The target is a fibronectin type III domain-containing protein from Steroidobacter sp.

Target sequence: TLPAFSINVVDVSSGGAELSWTPPTQNTDGSTLTNLAGYRIAYGTSPQAMTQSIQVANPGITRYTMDNLSPGTYYFAVRAYTSNGTQSSNSNVFSKVVQ

Starting nanobody, numbered sequentially along the chain: QVQLQESGGGLVQAGGSLRLSCAASGSISGNYAMGWYRQAPGKQRELLASITSGGIRGYADSVKDRFTISRDNAKNTVYLQINSLKPEDTAVYYCNSYVNDYDGPPYSYWGQGTQVTVSS

Computed backbone of the complex, before any changes:
Amino acid sequence: TLPAFSINVVDVSSGGAELSWTPPTQNTDGSTLTNLAGYRIAYGTSPQAMTQSIQVANPGITRYTMDNLSPGTYYFAVRAYTSNGTQSSNSNVFSKVVQ
Amino acid sequence: QVQLQESGGGLVQAGGSLRLSCAASGSISGNYAMGWYRQAPGKQRELLASITSGGIRGYADSVKDRFTISRDNAKNTVYLQINSLKPEDTAVYYCNSYVNDYDGPPYSYWGQGTQVTVSS
């Protein structure tokens, strides 16, 4: 299975957020991860209800910039997934006030 | 079933611009997102931009200053404006669509692709 990993979120402009993360390189048992297929970014205005997602079907992407967010507090998490459809648990949940 | 049709590709000189379109048809529920990818020969498919049904946009770092994604929900069409084109932008450009369901499987629908060729 895939391990949890950390994300970082910073302001980049009015209405925007930039997410970044360190990709996983190993399965939870320590074996080399060879079938990473991409990531899914969850977001929402409640940490218990991050129901919106962006699918990043490119395992080489470790940063992603969002814009056109309405002002408010947003919560973000990311999962990795494999070509077989296996998904990690969520990353840490990061909150960000969008101006 | 969702069907995606890309258009707007072609041959363009370096420094030029193109506007790509992706029209979605079929059984589309209202909570879906769309994205643009490209793939050059011998390279892995690269995410460029995405847009949610509510209009939140995302961009990969490599293109965020040159590409702009937008959507027209009445036409179920998403656009990618690609400016300041360089020969390294030569690729087949694909759109995809997926239901905005974080807890569900990571499946999506893909179009057939449209070729963009940038001459030096």

All structures and changes in binding described here are computed, not measured.

## Asp103 to Val

The Asp103 to Val variant's predicted affinity for the target decreases. In the binder's CDR3, Asp103 forms a salt bridge with target Arg79, whereas valine finds no lasting partner. Binder Pro106 also loses its backbone hydrogen bond to target Gln55, so the β-branched side chain may disturb the loop.

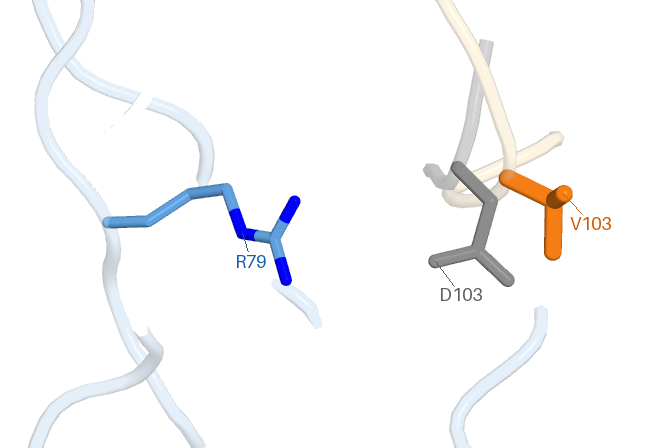
Asp103 to Val near target Arg79, with the old side chain gray, the new one orange and target residues blue. Each close-up shows one of several predicted models, with close polar atoms joined by dashes; a bond that most other predictions lack is treated as absent in the text.

## Ser50 to Arg

With Ser50 to Arg in CDR2, predicted binding deteriorates sharply relative to the parent, the best design so far. Serine hydrogen-bonds to target Tyr64 through both side chain and backbone. The variant cannot be placed reliably on the target, perhaps because arginine is too long for the space.

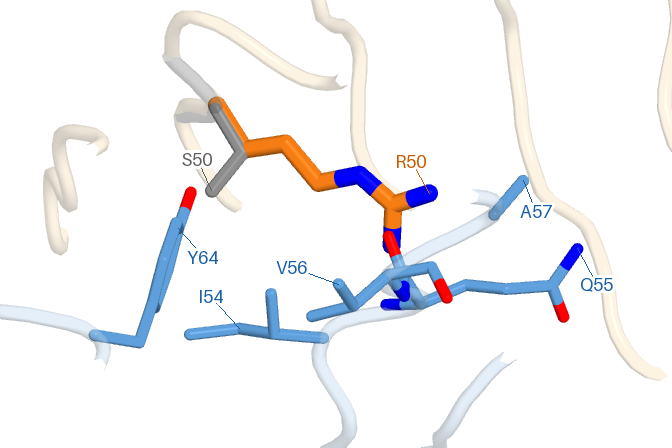
Ser50 to Arg, overlaid on the parent's pose, with target Ile54, Gln55, Val56, Ala57 and Tyr64.

## Asp103 to Gly

Modelled engagement of the target by the Asp103 to Gly variant is essentially unchanged, and the parent stays. Glycine, like valine, gives up the salt bridge to target Arg79. That bridge therefore seems dispensable, and valine's penalty more likely comes from its shape.

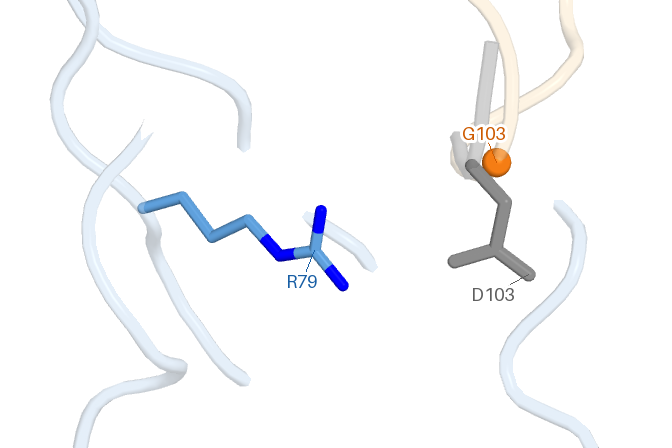
Asp103 to Gly near target Arg79.

## Asn100 to Gly and Tyr102 to Leu

The binder's CDR3 is altered by Asn100 to Gly and Tyr102 to Leu. Its predicted grip tightens, and this variant becomes the parent. Asn100 hydrogen-bonds to target Gln52 and Ser53; glycine instead pairs backbone to backbone with Ser53. Leu102 gives up tyrosine's hydrogen bonds to target Arg79 and Asn90, keeps most of its packing and adds a backbone pairing with target Thr51.

Binder Thr52 now packs on target Ile54, while the Asp103 salt bridge disappears. Closer main-chain pairing may explain the gain, though neither mutation can be credited alone.

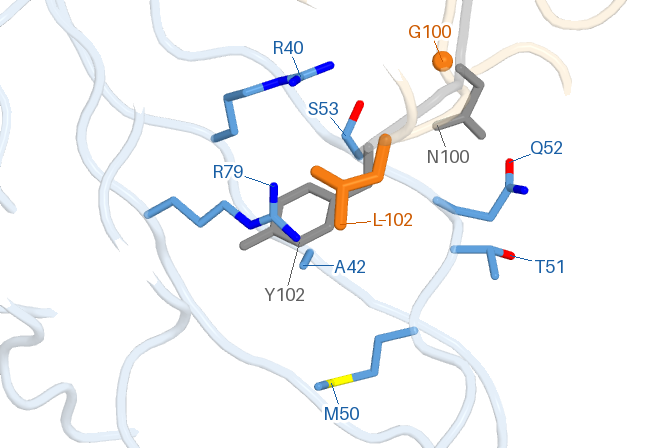
Tyr102 to Leu and Asn100 to Gly, with target Arg40, Ala42, Met50, Thr51, Gln52, Ser53 and Arg79.

## Pro106 to Leu

Pro106 to Leu leaves the binder's predicted hold tighter, and the mutation is carried forward. Both residues pack on target Arg40, Tyr81, Gly85 and Gln87, but leucine restores a backbone hydrogen bond to target Gln55. In the framework, binder Lys64 gains a salt bridge with target Glu18. Leucine probably keeps the nonpolar contact while letting CDR3 settle more freely.

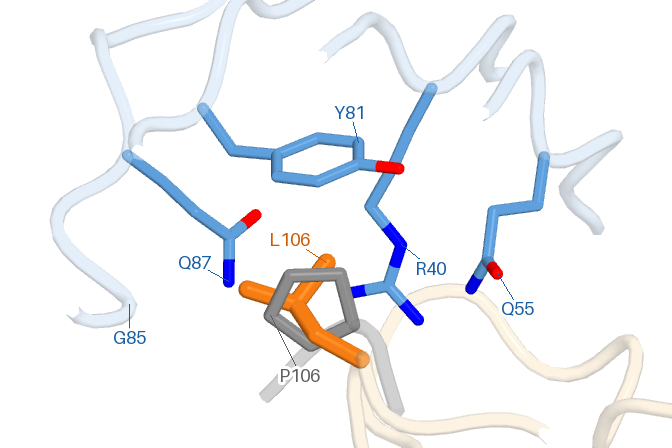
Pro106 to Leu among target Arg40, Gln55, Tyr81, Gly85 and Gln87.

## Ser50 to Asp and Gly104 to Arg

After Ser50 to Asp and Gly104 to Arg, computed binding remains comparable, and neither is kept. Asp50 loses serine's hydrogen bonds to target Tyr64 and only grazes the surface. Arg104, in CDR3, retains glycine's backbone hydrogen bond to target Arg40. Unless the two effects cancel, serine's bonds are expendable and position 104 has room for a side chain.

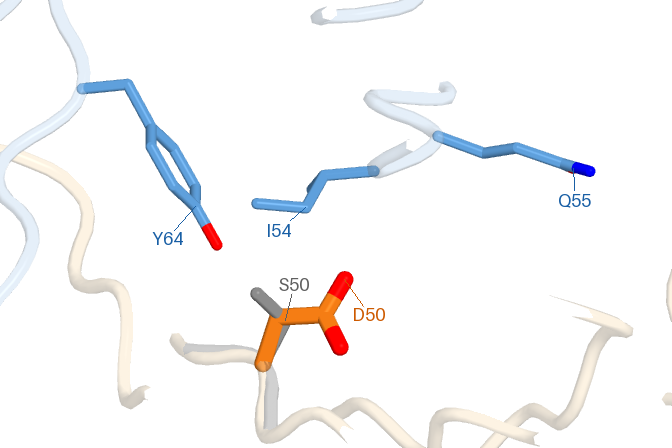
Ser50 to Asp beside target Ile54, Gln55 and Tyr64.

## Tyr98 to Phe and Leu102 to Tyr

The predicted affinity of the variant carrying Tyr98 to Phe and Leu102 to Tyr decreases. Phe98, in CDR3, still packs on target Ile54 and Gln55 but lacks the hydroxyl that bonds to the Gln55 backbone. Binder Leu106 loses its bond to Gln55 too. Tyr102 regains hydrogen bonds to target Arg79 and Asn90, yet the pair is a net loss, and the blame cannot be divided.

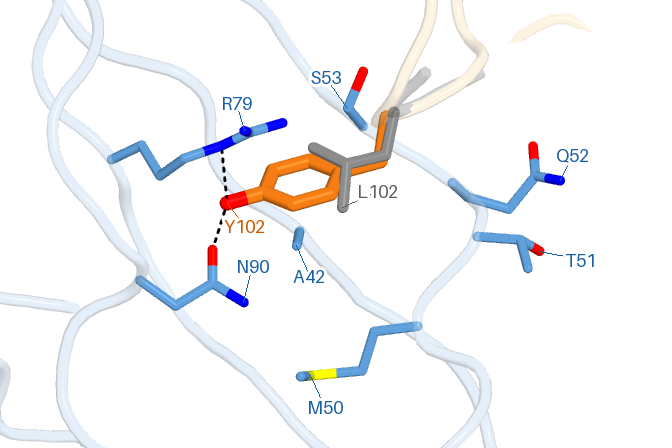
Leu102 to Tyr with target Ala42, Met50, Thr51, Gln52, Ser53, Arg79 and Asn90.

## Gly104 to Pro

With Gly104 to Pro, predicted binding deteriorates greatly. The backbone hydrogen bond to target Arg40 vanishes, and proline merely brushes target Gln87. Binder Leu102 loses its contacts with target Ala42 and Thr51, although the Asp103 salt bridge returns. Since arginine appears tolerated here, the likely cause is proline's ring forcing a different loop conformation.

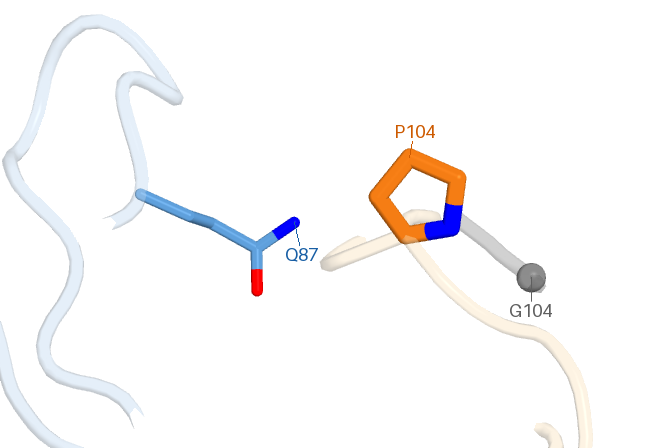
Gly104 to Pro near target Gln87, with the parent overlaid on the new pose.

## Arg57 to Tyr and Asp101 to Gln

Modelled engagement wanes markedly with Arg57 to Tyr and Asp101 to Gln. In CDR2, Tyr57 keeps the backbone pairing with target Asp67 but cannot replace arginine's salt bridge to it. Position 101, in CDR3, makes only glancing contact with either side chain. The lost charge pair is a plausible cause, but it is not isolated, and binder Thr52, Lys64 and Leu102 also lose contacts.

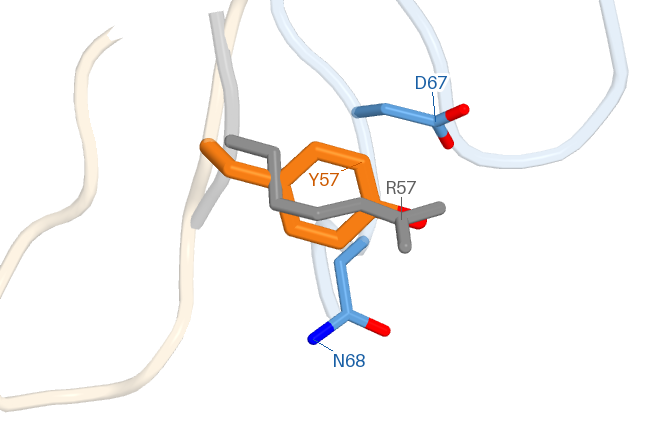
Arg57 to Tyr beside target Asp67 and Asn68.

## Gly58 to Leu

CDR2 is altered by Gly58 to Leu. The predicted grip tightens, and this variant is the new parent. Glycine offers only a backbone hydrogen bond to target Tyr64, whereas leucine packs against target Ile41, Ile54, Tyr64 and Met66. Binder Ile56 and Ala60 add packing on the same patch. Burying this hydrophobic surface apparently outweighs the loss of hydrogen bonds to Tyr64, including those from binder Ser50.

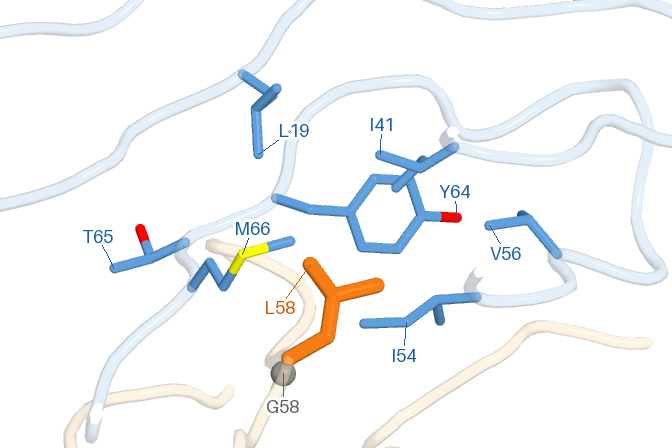
Gly58 to Leu among target Leu19, Ile41, Ile54, Val56, Tyr64, Thr65 and Met66.

## Tyr98 to His

Tyr98 to His leaves the predicted hold about as it was, and tyrosine stays. In this parent, Tyr98 packs on target Ile54 and Gln55 without a hydrogen bond. Histidine preserves the packing and bonds to the Gln55 backbone. Either polar aromatic ring seems to serve.

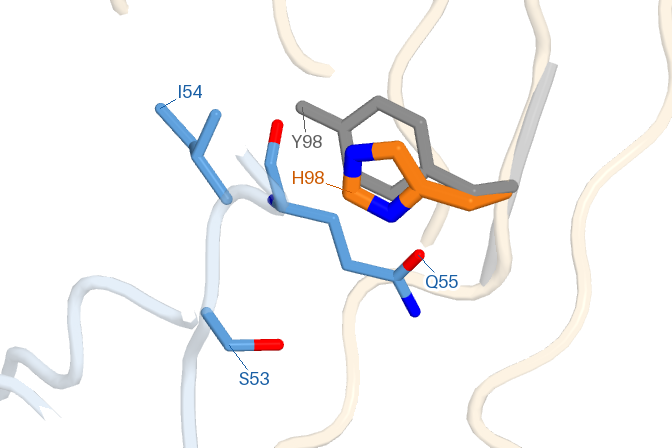
Tyr98 to His beside target Ser53, Ile54 and Gln55.

## Pro105 to Phe

Computed binding after Pro105 to Phe deteriorates severely. In CDR3, Pro105 makes a backbone hydrogen bond to target Arg40. The variant has no dependable bound arrangement, so its contacts offer no explanation. Proline may hold the loop in shape, or phenylalanine may be too bulky.

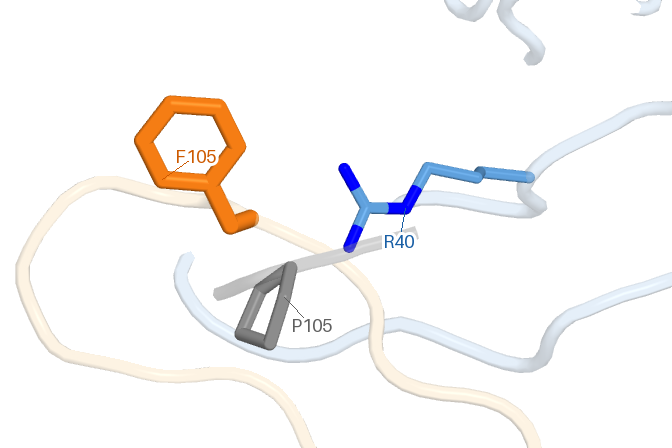
Pro105 to Phe, overlaid on the parent's pose, near target Arg40.

## Tyr107 to Ser

The Tyr107 to Ser variant's predicted affinity is maintained, and the parent is retained. This CDR3 tyrosine only skims target Gln55, and serine makes no persistent contact. The ring seems to contribute little.

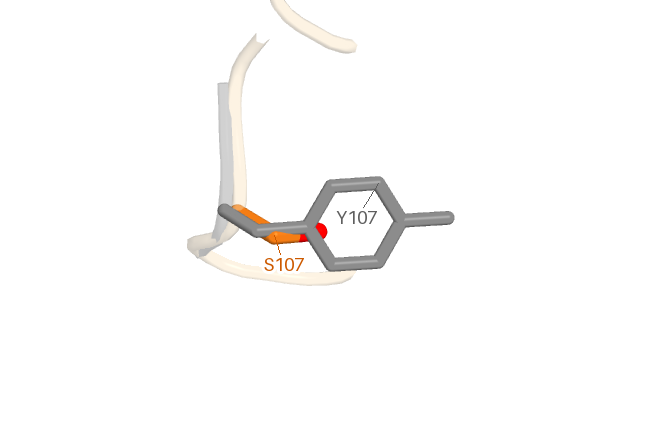
Tyr107 to Ser, with no target residue close enough to draw.

## Tyr59 to Ser

With Tyr59 to Ser in CDR2, predicted binding shows little change, and the mutation is not adopted. Both residues pair backbone to backbone with target Thr65, an interaction that needs no aromatic ring.

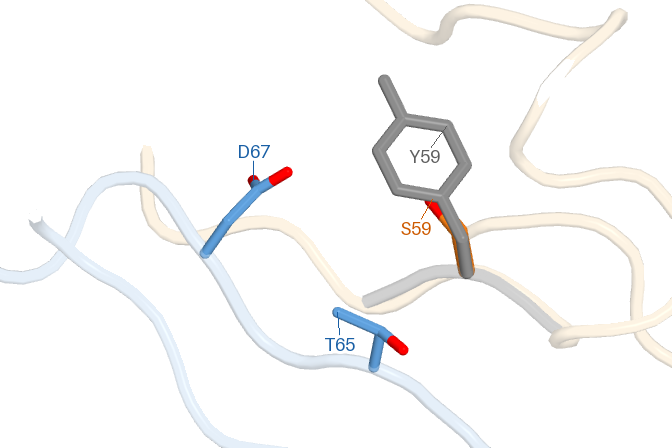
Tyr59 to Ser beside target Thr65 and Asp67.

## Leu102 to Tyr

Modelled engagement by the Leu102 to Tyr variant stays about level, and leucine remains. Tyrosine keeps the backbone pairing with target Thr51 and hydrogen-bonds to target Asn90, but gives up contacts with target Arg40 and Ser53. This tolerance suggests that Gly100 drove the earlier gain and Phe98 the earlier loss, although the parents differ.

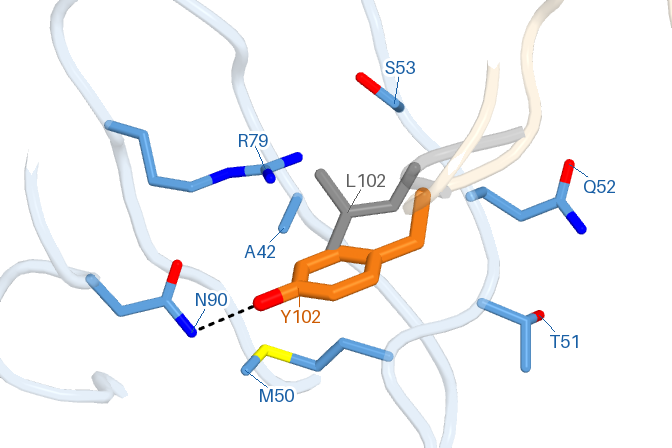
Leu102 to Tyr with target Ala42, Met50, Thr51, Gln52, Ser53, Arg79 and Asn90.

## Asn31 to Arg

CDR1 is altered by Asn31 to Arg. The predicted grip stays much the same, and the parent stands. Asparagine hydrogen-bonds to target Gln52, while arginine has no stable partner, so this bond seems to be worth little.

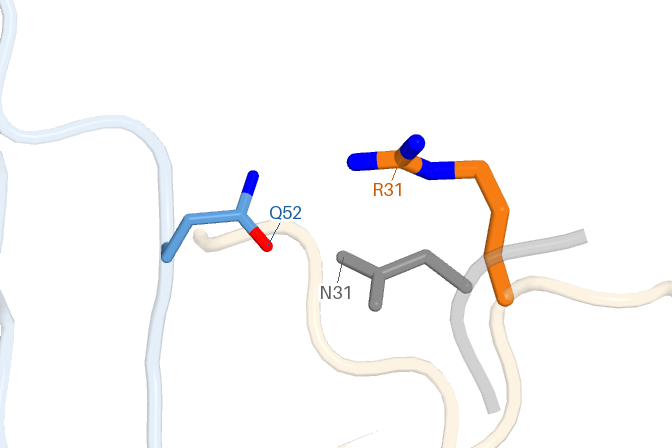
Asn31 to Arg near target Gln52.

## Tyr59 to Val and Tyr98 to Met

Tyr59 to Val with Tyr98 to Met leaves the predicted hold far looser. Val59 loses the backbone pairing with target Thr65 that serine preserved, and binder Asp61 and Lys64 lose polar contacts nearby. Met98 packs on target Gln55 but no longer on Ile54. Either change could be responsible, and new polar contacts from CDR3 do not compensate.

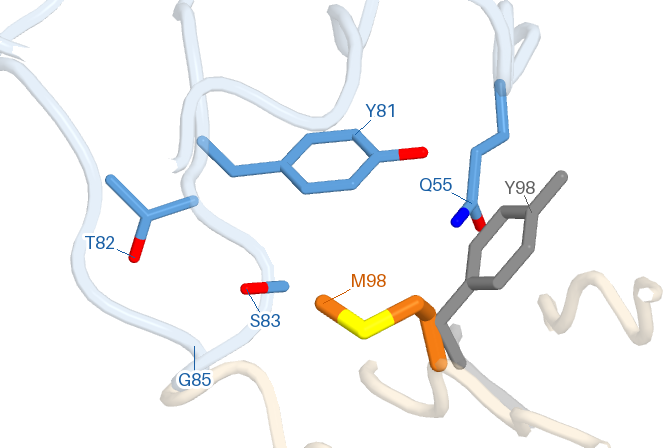
Tyr98 to Met, with the parent overlaid on the new pose, near target Gln55, Tyr81, Thr82, Ser83 and Gly85.

## The resulting design

The best design carries Gly58 to Leu, Asn100 to Gly, Tyr102 to Leu and Pro106 to Leu. It is predicted to bind far better than the starting nanobody, with a confidently modelled interface.

Final sequence: QVQLQESGGGLVQAGGSLRLSCAASGSISGNYAMGWYRQAPGKQRELLASITSGGIRLYADSVKDRFTISRDNAKNTVYLQINSLKPEDTAVYYCNSYVGDLDGPLYSYWGQGTQVTVSS

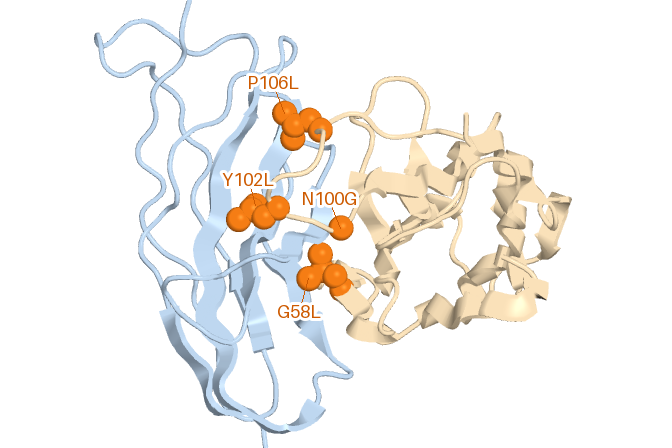
The final complex, with the target pale blue, the binder pale orange and side chains that differ from the start as orange spheres.

## What the target asks of a binder

The predictions favor hydrophobic packing combined with main-chain pairing. In CDR2, Leu58 covers target Ile41, Ile54, Tyr64 and Met66, with Ile56 alongside. Binder positions 57 and 59 pair with the backbones of target Asp67 and Thr65. Arginine appears worth keeping at 57 for its salt bridge, while tyrosine or serine serves at 59.

In CDR3, the predictions favor tyrosine or histidine at 98 against target Ile54 and Gln55, glycine at 100 against target Ser53, and leucine or tyrosine at 102 against target Ala42 and Thr51. Gly104 and Pro105 present their backbones to target Arg40, and Leu106 packs on target Arg40 and Tyr81. The binder's Asn31, Asp103 and Tyr107 side chains seem dispensable.

The predictions disfavor arginine at 50, valine at 103, proline at 104 and phenylalanine at 105. Three pairs also lower predicted binding, with individual shares unresolved: Phe98 with Tyr102, Tyr57 with Gln101, and Val59 with Met98.